# Reading a Nanobody Interface, One Replacement at a Time

The target is a PepSY domain-containing protein; the chain used here may be just one domain of it.

Target sequence: MSFTHAANETSSIRTPAGQSLSLGDSYADMQSRMHLSPSSMITHELQEGKNRYLAMDYTYEVENMLYTITIVNDRVKKIEWLNTDQDMQTKITKQ

The binder is a nanobody, a single antibody domain of 113 residues that usually meets its target through three loops, CDR1, CDR2 and CDR3, carried on a framework.

Starting design: QVQLVESGGGLVQPGRSLRLSCAASGYTVSTYFMAWYRQAPGKQRELVASIFSYGSTKYADSVKGRFTISRDNGKNTVYLQMNSLKPEDTAVYYCNVFAGGYWGQGTQVTVSS

Co-folded model of the target and the binder:
């Protein structure tokens, strides 16, 4: 079980540049549509059944917002966001 | 792989202080977002304090002025200094790198007379 209640998982976001980024988009799409450099990148192994994949978690720090885009095989596999500035538990859980 | 190990918890009386440590391996803490979370019995895990890659810090309203998050690059460790502890601070405390990381066992903090 993940830490799912600390962050919001979604299938798409409106990026800071005003564009849409969705599951299945390419790494190049992420770079162009986020229009920012990520503040960090973490690699880890993701296991689904018998298969192991290299996952790349790109984190973008935009004011009070964090976005983490997980890339597997050149595709957006997961999109997560967190608002760090507000009554975080209440606002995150009601979204 | 990234591993984070929390320590420093314990049983203390209200008004006392504790310092939690988060020892990191598999990445360098000086360049990544890091955060402390806590989970009290029967409640959801909540974000308590965060330190951004550029050094900015943020805190939940319930702990502002009492808790301080910091980083020691020489020891590859992130700390949570908890002053003026209250019974409502009782929880298991976890450190984490927001997304994609693993949650460790945490460290128990119990504030009780």
């Amino acid at each position: 079980m993940s830490f799912t209640h600390a962050a919001n998982e979604t299938s798409s976001i409106r990026t800071p540049a005003g564009q849409s980024l969705s599951l299945g988009d390419s790494y190049a799409d992420m770079q162009s549509r986020m229009h920012l450099s990520p503040s960090s990148m973490i690699t880890h192994e993701l296991q689904e059944g018998k298969n192991r994949y290299l996952a790349m978690d790109y984190t973008y720090e935009v004011e009070n917002m964090l976005y983490t885009i997980t890339i597997v095989n050149d595709r957006v596999k997961k999109i997560e966001w967190l608002n760090t500035d507000q009554d975080m538990q209440t606002k995150i859980t009601k979204q | 792989q990234v591993q984070l190990v929390e320590s420093g918890g314990g049983l203390v009386q209200p008004g006392r202080s504790l310092r939690l440590s988060c020892a990191a391996s598999g990445y360098t803490v000086s360049t990544y977002f890091m955060a402390w979370y806590r989970q009290a019995p029967g409640k959801q895990r909540e974000l308590v304090a965060s330190i951004f890659s550029y050094g900015s810090t943020k805190y939940a309203d319930s702990v502002k002025g009492r808790f301080t998050i910091s980083r020691d690059n020489g020891k590859n460790t992130v700390y949570l200094q908890m002053n003026s502890l209250k019974p409502e601070d009782t929880a298991v405390y976890y450190c984490n790198v927001f997304a994609g990381g693993y949650w460790g066992q945490g460290t128990q903090v119990t504030v009780s007379s």

Residues are numbered sequentially along each chain. Every structure and every outcome below is computed by a prediction model, and none has been tested at the bench. Whether any of these designs binds in reality is unknown.

How does the starting design sit? The model cannot place it on the target with confidence, so none of its contacts can be read reliably. It serves as the first template. Each mutant is compared with the current template and takes over that role only if its predicted binding is better.

## 1. Tyr32→Ala/Tyr54→Lys

Q: Tyr32 is in CDR1 and Tyr54 in CDR2. One replacement trims a large aromatic side chain to a methyl group; the other swaps an aromatic ring for a flexible positive charge. What happens to predicted binding?

A: Predicted binding is improved, and this mutant becomes the template. The old contacts of both tyrosines are unknown. In the new model Ala32 has no lasting contact with the target, while Lys54 only grazes the target's Glu61. Opposite charges may help a little there, but so light a touch does not explain the gain, and the two replacements cannot be separated.

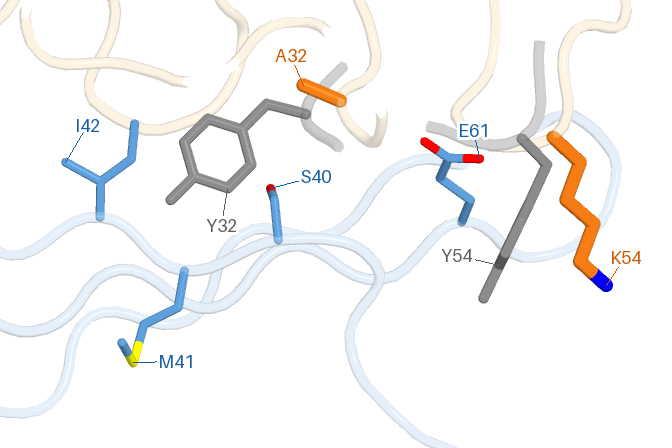
Close-up of Tyr32→Ala/Tyr54→Lys, with the old side chains in gray, the new ones in orange and target residues Ser40, Met41, Ile42 and Glu61 in blue. Only one of the repeated predictions is pictured each time, with dashes for its possible hydrogen bonds; the text counts only contacts that most of the models share.

## 2. Phe33→Thr/Lys54→Glu/Phe98→Leu

Q: These replacements touch all three loops: Phe33 in CDR1, Lys54 in CDR2 and Phe98 in CDR3. Two aromatic rings go, and a positive charge becomes negative. Does the template tolerate this?

A: No: predicted affinity decreases sharply, and the template stays. In the template, Phe33 rests against the target's Leu66 and Thr84, and Phe98 covers a broad patch of Ala7, Thr59, Leu66, Tyr67, Thr68, Trp81 and Leu82. Lys54 just reaches Glu61. The mutant is not placed confidently, so its new contacts cannot be read. Lost nonpolar surface is a plausible cause, but with three replacements at once none can be singled out.

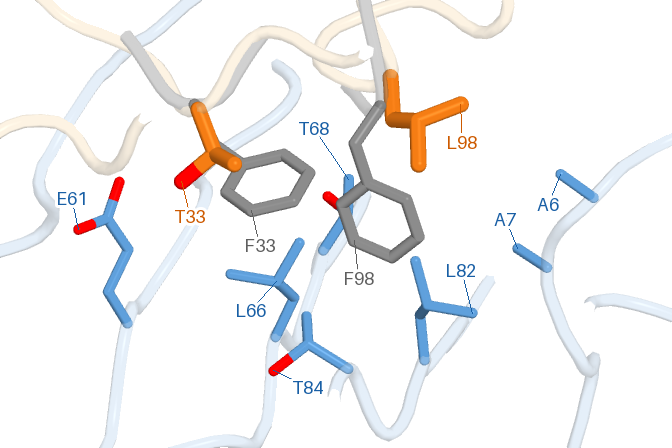
Close-up of Phe33→Thr/Phe98→Leu, the mutant laid onto the earlier design's pose, with target residues Ala6, Ala7, Glu61, Leu66, Thr68, Leu82 and Thr84.

## 3. Tyr27→Trp

Q: Tyr27 lies near the beginning of CDR1. Tryptophan is also aromatic, but larger. Does the extra size matter?

A: Predicted binding is essentially unchanged, and the template is kept. Tyr27 makes a slight contact with the target's Ile42, and Trp27 does the same. Elsewhere, the binder's Phe98 gains contact with Glu80, with no visible benefit. The likely reading is that one aromatic side chain stands in for the other here.

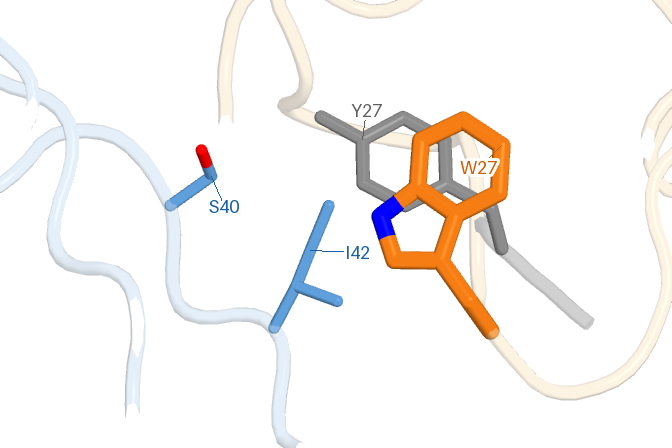
Close-up of Tyr27→Trp, with target residues Ser40 and Ile42.

## 4. Phe33→Met/Phe52→Asn/Lys58→Tyr

Q: Phe33 belongs to CDR1, Phe52 and Lys58 to CDR2. Methionine keeps position 33 nonpolar, asparagine makes position 52 polar, and tyrosine removes the charge at position 58. Can the interface absorb all three?

A: This mutant is a much poorer predicted binder, so the template does not change. In the template, Phe33 lies against Leu66 and Thr84, and Phe52 against Glu61, Leu66 and Thr84. Lys58 does several jobs: a hydrogen bond to Asn64, a salt bridge with Asp85 and contact with Met88. The mutant has no reliable placement. Tyrosine has no positive charge to offer Asp85, which may be part of the loss, though the other two replacements could contribute as much.

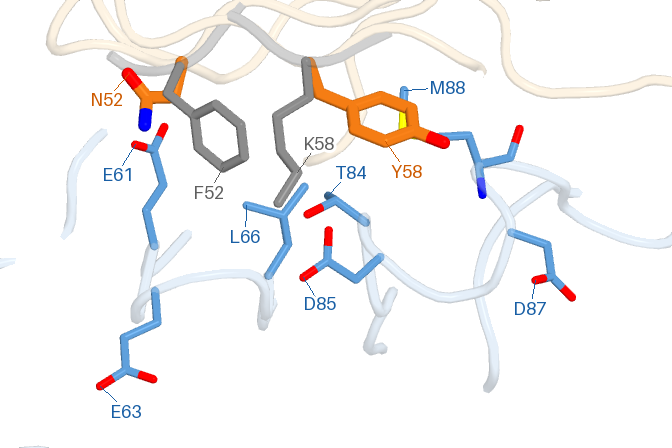
Close-up of Phe52→Asn/Lys58→Tyr, the mutant laid onto the earlier design's pose, with target residues Glu61, Glu63, Leu66, Thr84, Asp85, Asp87 and Met88.

## 5. Phe52→Thr/Lys58→Tyr

Q: Now Phe33 is left alone, and only the two CDR2 positions change. Threonine at 52 is small and partly polar; tyrosine returns at 58. Is the pair easier to accept?

A: Again predicted binding is greatly reduced, and the template remains in place. What is at stake is the contact of Phe52 with Glu61, Leu66 and Thr84, plus the hydrogen bond from Lys58 to Asn64, its salt bridge with Asp85 and its contact with Met88. The model cannot settle the mutant on the target. A large loss therefore does not require a change at Phe33. Losing the lysine's charge remains a reasonable suspect, but Phe52 changes too.

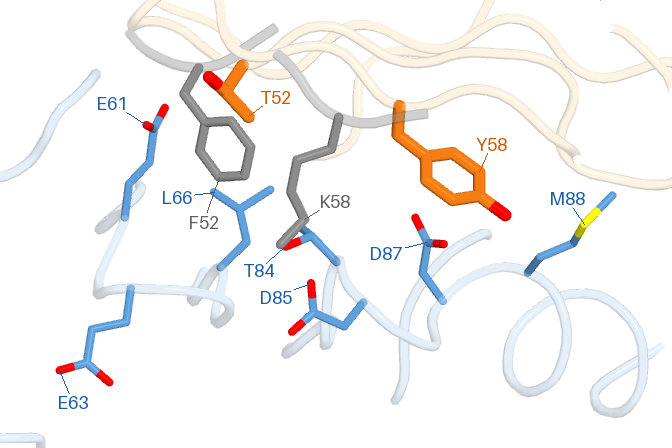
Close-up of Phe52→Thr/Lys58→Tyr, with target residues Glu61, Glu63, Leu66, Thr84, Asp85, Asp87 and Met88.

## 6. Tyr59→Gly

Q: Tyr59 sits at the end of CDR2, next to Lys58. Glycine removes its side chain entirely. Is the tyrosine needed?

A: Predicted affinity decreases, and the template carries on. Tyr59 makes only a faint contact with the target's Met88, and the mutant's own contacts cannot be read with confidence. Losing one weak contact seems too little to account for the result. Glycine is also more flexible than tyrosine, so a looser loop is possible, but the contacts do not show it.

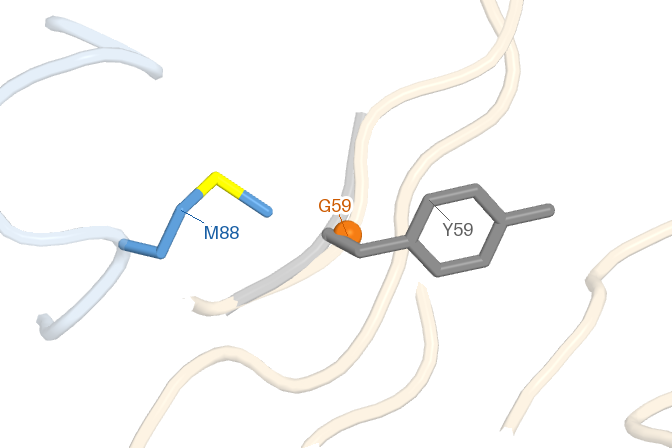
Close-up of Tyr59→Gly, the mutant laid onto the earlier design's pose, with target residue Met88.

## 7. Tyr27→Asp/Val97→Leu

Q: Tyr27 in CDR1 becomes small and negatively charged, while Val97 in CDR3 becomes a slightly larger nonpolar residue. What does the pair do?

A: The mutant is a better predicted binder and becomes the template. Tyr27 and Val97 each touch Ile42 lightly. After the change, the Asp27 side chain hydrogen-bonds to the backbone of the target's Thr43, and Leu97 makes fuller contact with Ile42, as its extra nonpolar surface would allow. The binder's Gln1 also gains a side-chain hydrogen bond to the backbone of Glu45. These contacts agree with the gain, but do not show which replacement matters.

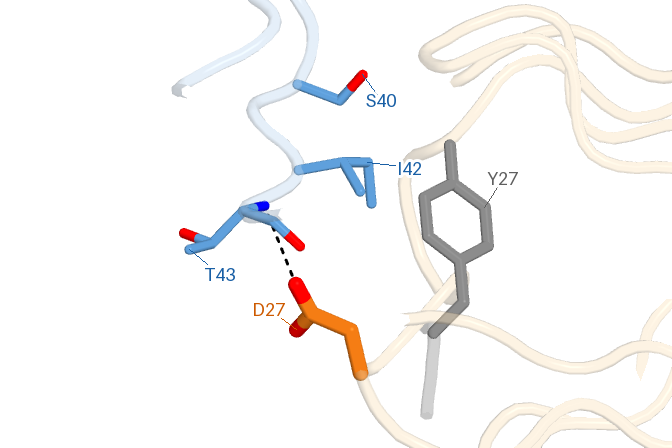
Close-up of Tyr27→Asp, with target residues Ser40, Ile42 and Thr43.

## 8. Phe52→Tyr/Lys58→His

Q: Both CDR2 replacements are milder than the earlier ones: tyrosine keeps a ring at 52, and histidine can still hydrogen-bond at 58. Is that close enough?

A: Predicted binding is reduced, and the template holds. Phe52 lies against Glu61 and Thr84; Tyr52 meets Glu61 and Leu66 and adds a hydrogen bond to Thr84. Lys58 hydrogen-bonds to Thr84 and forms a salt bridge with Asp85, whereas His58 bonds to the backbone of Thr84, rests against that residue and loses the salt bridge. Gln1 gains contact with His44. Histidine is mostly uncharged at neutral pH, so the missing charge pair may outweigh the gains, though the pair of replacements leaves this open.

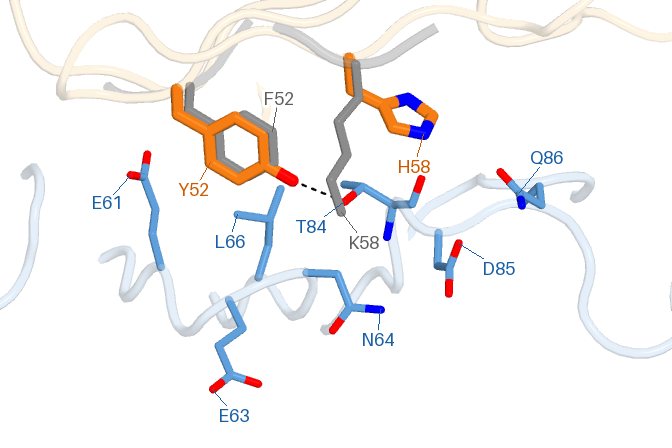
Close-up of Phe52→Tyr/Lys58→His, with target residues Glu61, Glu63, Asn64, Leu66, Thr84, Asp85 and Gln86.

## 9. Thr28→Ser/Thr31→Ser/Phe98→Ala

Q: Two CDR1 threonines each lose a methyl group, and Phe98 in CDR3 shrinks to alanine. Can the binder spare that ring?

A: Predicted affinity increases, and this mutant is the new template. Position 28 still skims Ile42, and position 31 still skims Ser39 and Ser40. Phe98 gives up its contacts with Ala7, Leu66, Thr68, Trp81 and Leu82; Ala98 keeps only light ones with Leu66 and Thr68. The whole pose shifts: Tyr94 now meets Phe3, while Gln1 loses its bond to the backbone of Glu45 and Leu47 loses Met88. The contact list does not explain the gain. Perhaps the smaller side chain permits the shift, but three replacements arrive together.

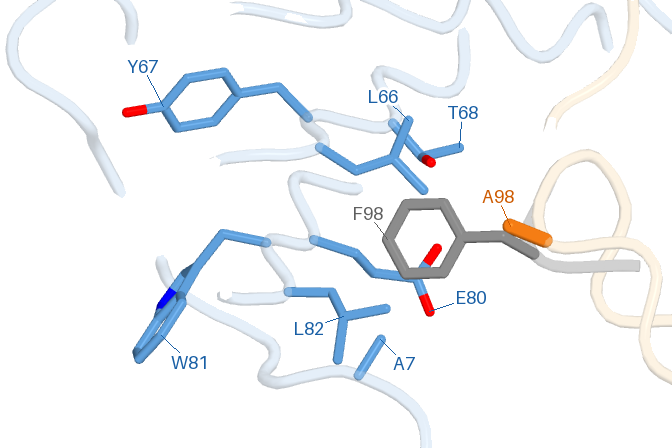
Close-up of Phe98→Ala, with target residues Ala7, Leu66, Tyr67, Thr68, Glu80, Trp81 and Leu82.

## 10. Lys58→Tyr/Leu97→Val

Q: Tyrosine is placed at CDR2 position 58 once more, now in the shifted pose, and Leu97 in CDR3 returns to the starting valine. Does the new setting change the answer?

A: Predicted binding is strongly reduced; the template stands. Lys58 hydrogen-bonds to Thr84, lies against it and pairs with Asp85. Tyr58 keeps only the contact with Thr84. Val97 still meets Ile42, as Leu97 does, and the backbone of Ala98 gains a hydrogen bond to Thr68. The lost salt bridge is the clearest change and a likely contributor, though not an isolated one.

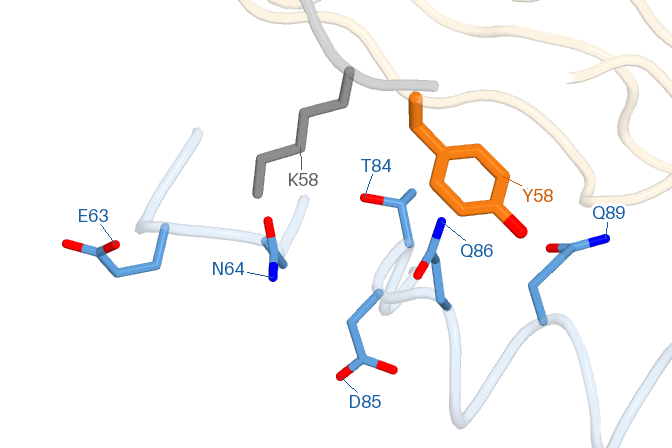
Close-up of Lys58→Tyr, with target residues Glu63, Asn64, Thr84, Asp85, Gln86 and Gln89.

## 11. Asn96→Ile

Q: Asn96 opens CDR3. Isoleucine exchanges its polar side chain for a branched, nonpolar one. Help or harm?

A: The mutant is a better predicted binder and becomes the template. Asn96 has no lasting contact, while Ile96 lightly touches the target's Leu82, a sensible match of nonpolar groups. The pose shifts as well. Gln39 now meets Phe3, and Ala99 rests against Glu80 while its backbone hydrogen-bonds to Thr68; Tyr94 loses Phe3. The gain belongs to this single replacement, but its direct contact is slight.

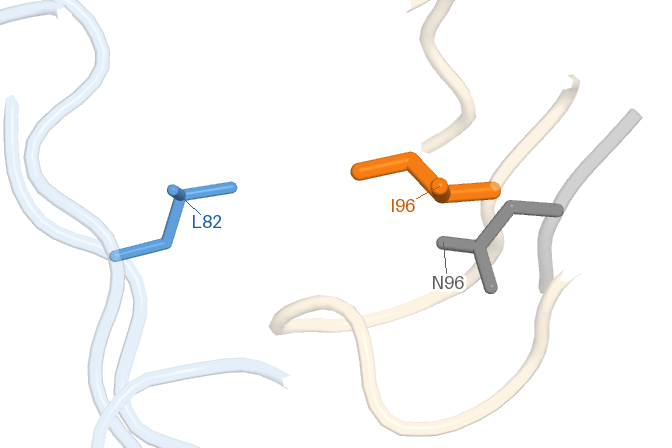
Close-up of Asn96→Ile, with target residue Leu82.

## 12. Ala32→Ser/Gly100→Thr

Q: Ala32 in CDR1 gains a hydroxyl group, and Gly100 in CDR3 gains a whole side chain. Is there room for both?

A: Predicted affinity falls steeply, and the template is retained. Ala32 grazes Ser40, and Ser32 grazes Ser40 and Ile42. Gly100 lightly touches Ala7, while Thr100 settles against Thr68 instead. Phe33 loses Leu82, and Gln39 loses Phe3. Added bulk at position 100 may disturb the fit, but position 32 changes too.

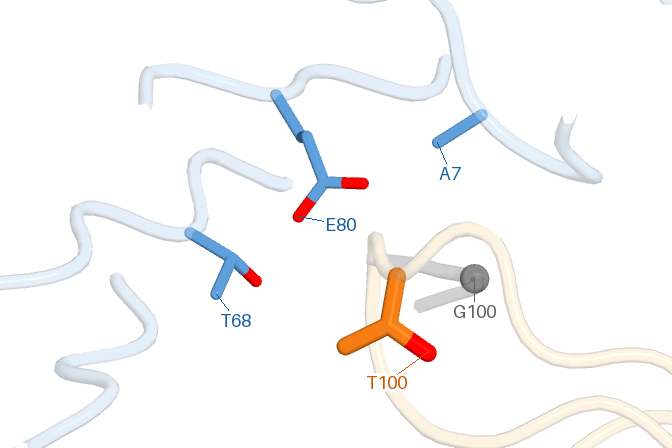
Close-up of Gly100→Thr, with target residues Ala7, Thr68 and Glu80.

## 13. Asp27→Tyr

Q: This replacement restores the starting residue at CDR1 position 27, in a binder that has since changed around it. Which side chain suits the position now?

A: Predicted binding is improved with tyrosine, and the mutant becomes the template. Asp27 has only a light contact with Thr43. Tyr27 lies against Ser40, Met41 and Ile42, and its side chain hydrogen-bonds to the backbone of Met41. Tyr94 also gains contact with His5. The larger aromatic surface probably helps.

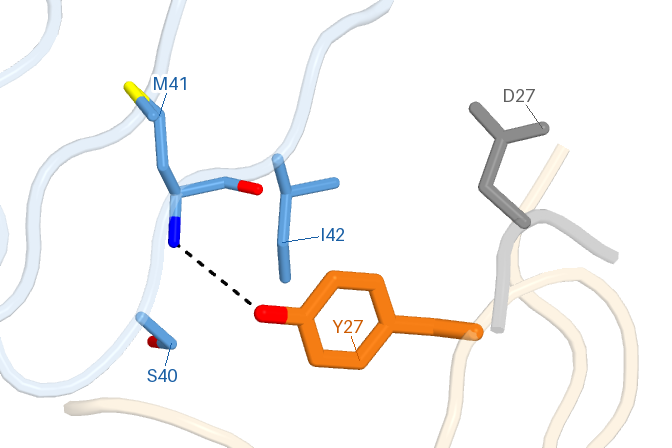
Close-up of Asp27→Tyr, the old binder laid onto the new pose, with target residues Ser40, Met41 and Ile42.

## 14. Ala32→Gly

Q: Position 32 in CDR1 loses its last methyl group. Does it notice?

A: Predicted binding holds level, so the template is not replaced. Ala32 has no lasting contact; Gly32 lightly meets Ser40 and Glu61. Val2 gains Ile42, while Tyr27 loses its hydrogen bond to the backbone of Met41. These small changes may simply offset each other.

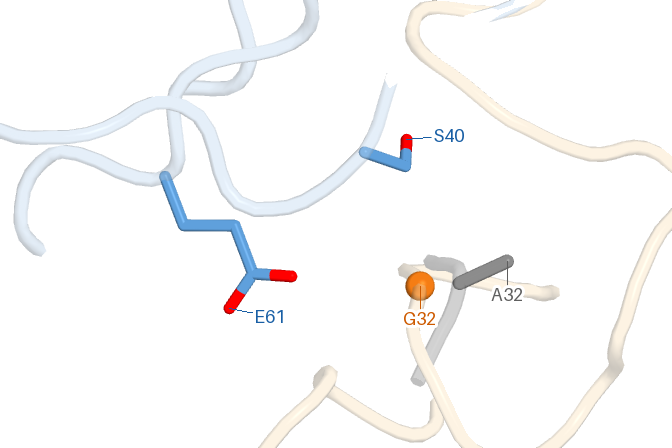
Close-up of Ala32→Gly, with target residues Ser40 and Glu61.

## 15. Met34→Asn/Ser50→Ala/Leu97→Thr

Q: Met34 in CDR1 becomes polar, Ser50 in CDR2 loses its hydroxyl, and Leu97 in CDR3 becomes smaller and more polar. What is the net effect?

A: Predicted affinity increases, and the mutant becomes the template. Position 34 has no lasting contact before or after. Position 50 trades a faint touch on Thr84 for one on Met88, and position 97 weakens its hold on Ile42. Elsewhere, Val2 gains Ile42, Tyr37 hydrogen-bonds to Asp87 and Leu47 lies against Asp87. Against that, Tyr27 loses Ser40 and its bond to the backbone of Met41, and Phe33 loses Leu82. The direct contacts do not explain the gain, and no single replacement can claim it.

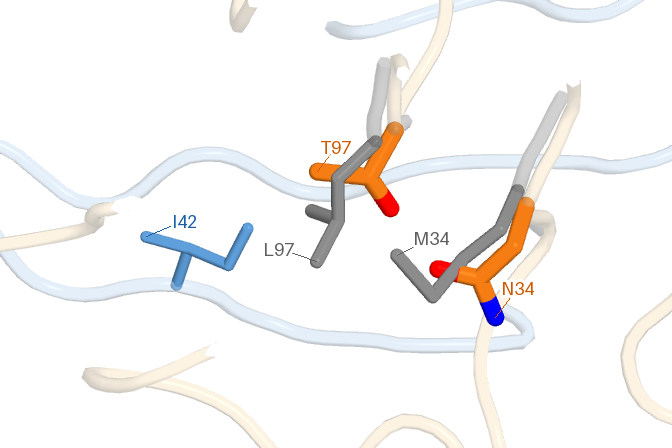
Close-up of Met34→Asn/Leu97→Thr, with target residue Ile42.

## 16. Ser31→Thr

Q: Position 31 in CDR1 regains its starting threonine. Does one methyl group count?

A: Predicted binding is about the same, and the template stays. Serine and threonine both make light contact with Ser39 and Ser40, and Gln39 gains Thr4. The two side chains are chemically alike, which fits the flat result.

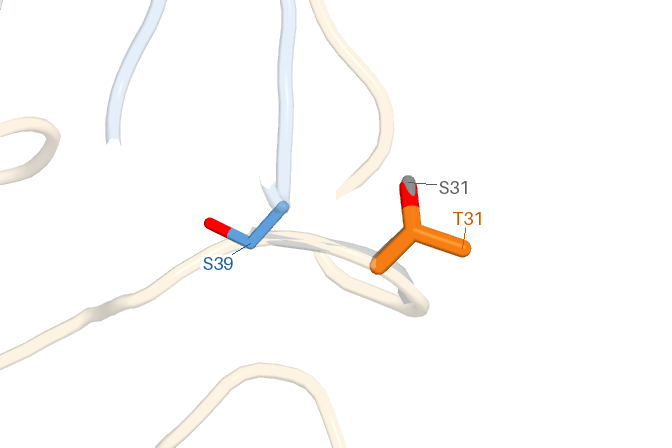
Close-up of Ser31→Thr, with target residue Ser39.

## 17. Gly100→Thr

Q: Threonine returns to CDR3 position 100, this time alone. What does the position itself require?

A: The mutant is a far poorer predicted binder, and the template is kept. Gly100 shares a backbone-to-backbone hydrogen bond with the target's Ala7; Thr100 has no lasting contact. The pose shifts, and Arg45 loses both its salt bridge with Asp87 and its bond to the backbone of Ala6, while Tyr37 loses Leu82. New contacts with Thr4, from Arg45 and Trp103, and with Ala6, from Trp103, do not compensate. The extra side chain probably interferes with the close approach that glycine allows.

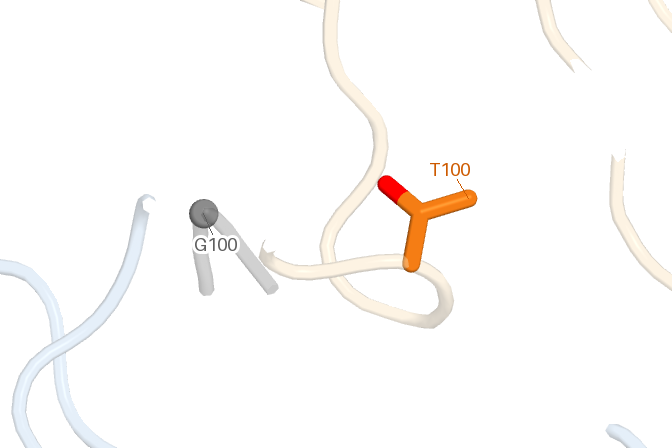
Close-up of Gly100→Thr, the old binder laid onto the new pose, with no target residue close enough to be drawn.

## The overall best design

The best design is the mutant from trial 15, Met34→Asn/Ser50→Ala/Leu97→Thr, together with the replacements carried forward before it. It is a far better predicted binder than the starting design, and the model places it with confidence.

Final design: QVQLVESGGGLVQPGRSLRLSCAASGYSVSSAFNAWYRQAPGKQRELVAAIFSKGSTKYADSVKGRFTISRDNGKNTVYLQMNSLKPEDTAVYYCITAAGGYWGQGTQVTVSS

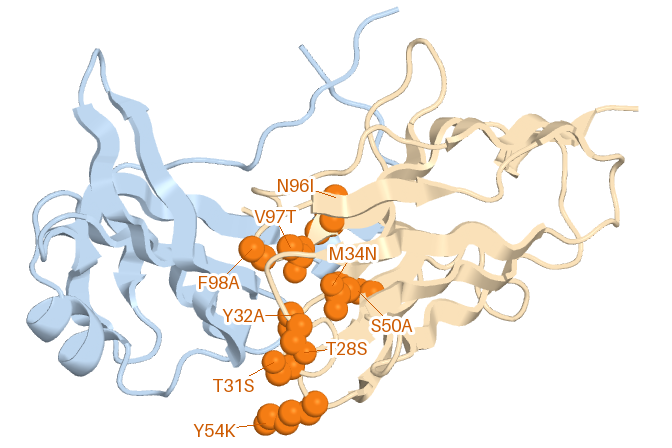
The whole final complex, with the target in pale blue, the binder in pale orange and the side chains that differ from the start as orange spheres.

## What this target wants from a binder

The predictions favor a positive charge facing the target's acidic residues. Lys58 pairs with Asp85 and also meets Thr84 and Met88. Tyrosine or histidine there always accompanies a loss, though always alongside another replacement. Arg45 pairs with Asp87 in the same way, but was never varied.

They also favor nonpolar and aromatic surface. Phe33 meets Leu66 and Thr84, and Phe52 meets Glu61; keeping both is prudent, although neither was tested alone. Position 27, beside Ile42, prefers an aromatic residue: tyrosine beats aspartate, and tryptophan matches it. Leu47 covers Thr84, Asp87 and Met88, and Tyr102 meets Ile42 and Asp57 while hydrogen-bonding to His44 and Asp57; neither was varied.

In CDR3, keep Gly100 beside Ala7, and avoid threonine there, which fails in company and alone. Isoleucine is favored over asparagine at 96. Bulk is not always better: alanine at 98 is part of an improved mutant. Position 97 gives no clear rule, since valine, leucine and threonine all appear in successful templates.

Some positions ask for little. Alanine and glycine perform alike at 32, as do serine and threonine at 31. Tyr59 is worth keeping over glycine, even though its contact is slight. A faint contact, then, does not prove that a residue is dispensable, nor does a broad one prove that it is essential.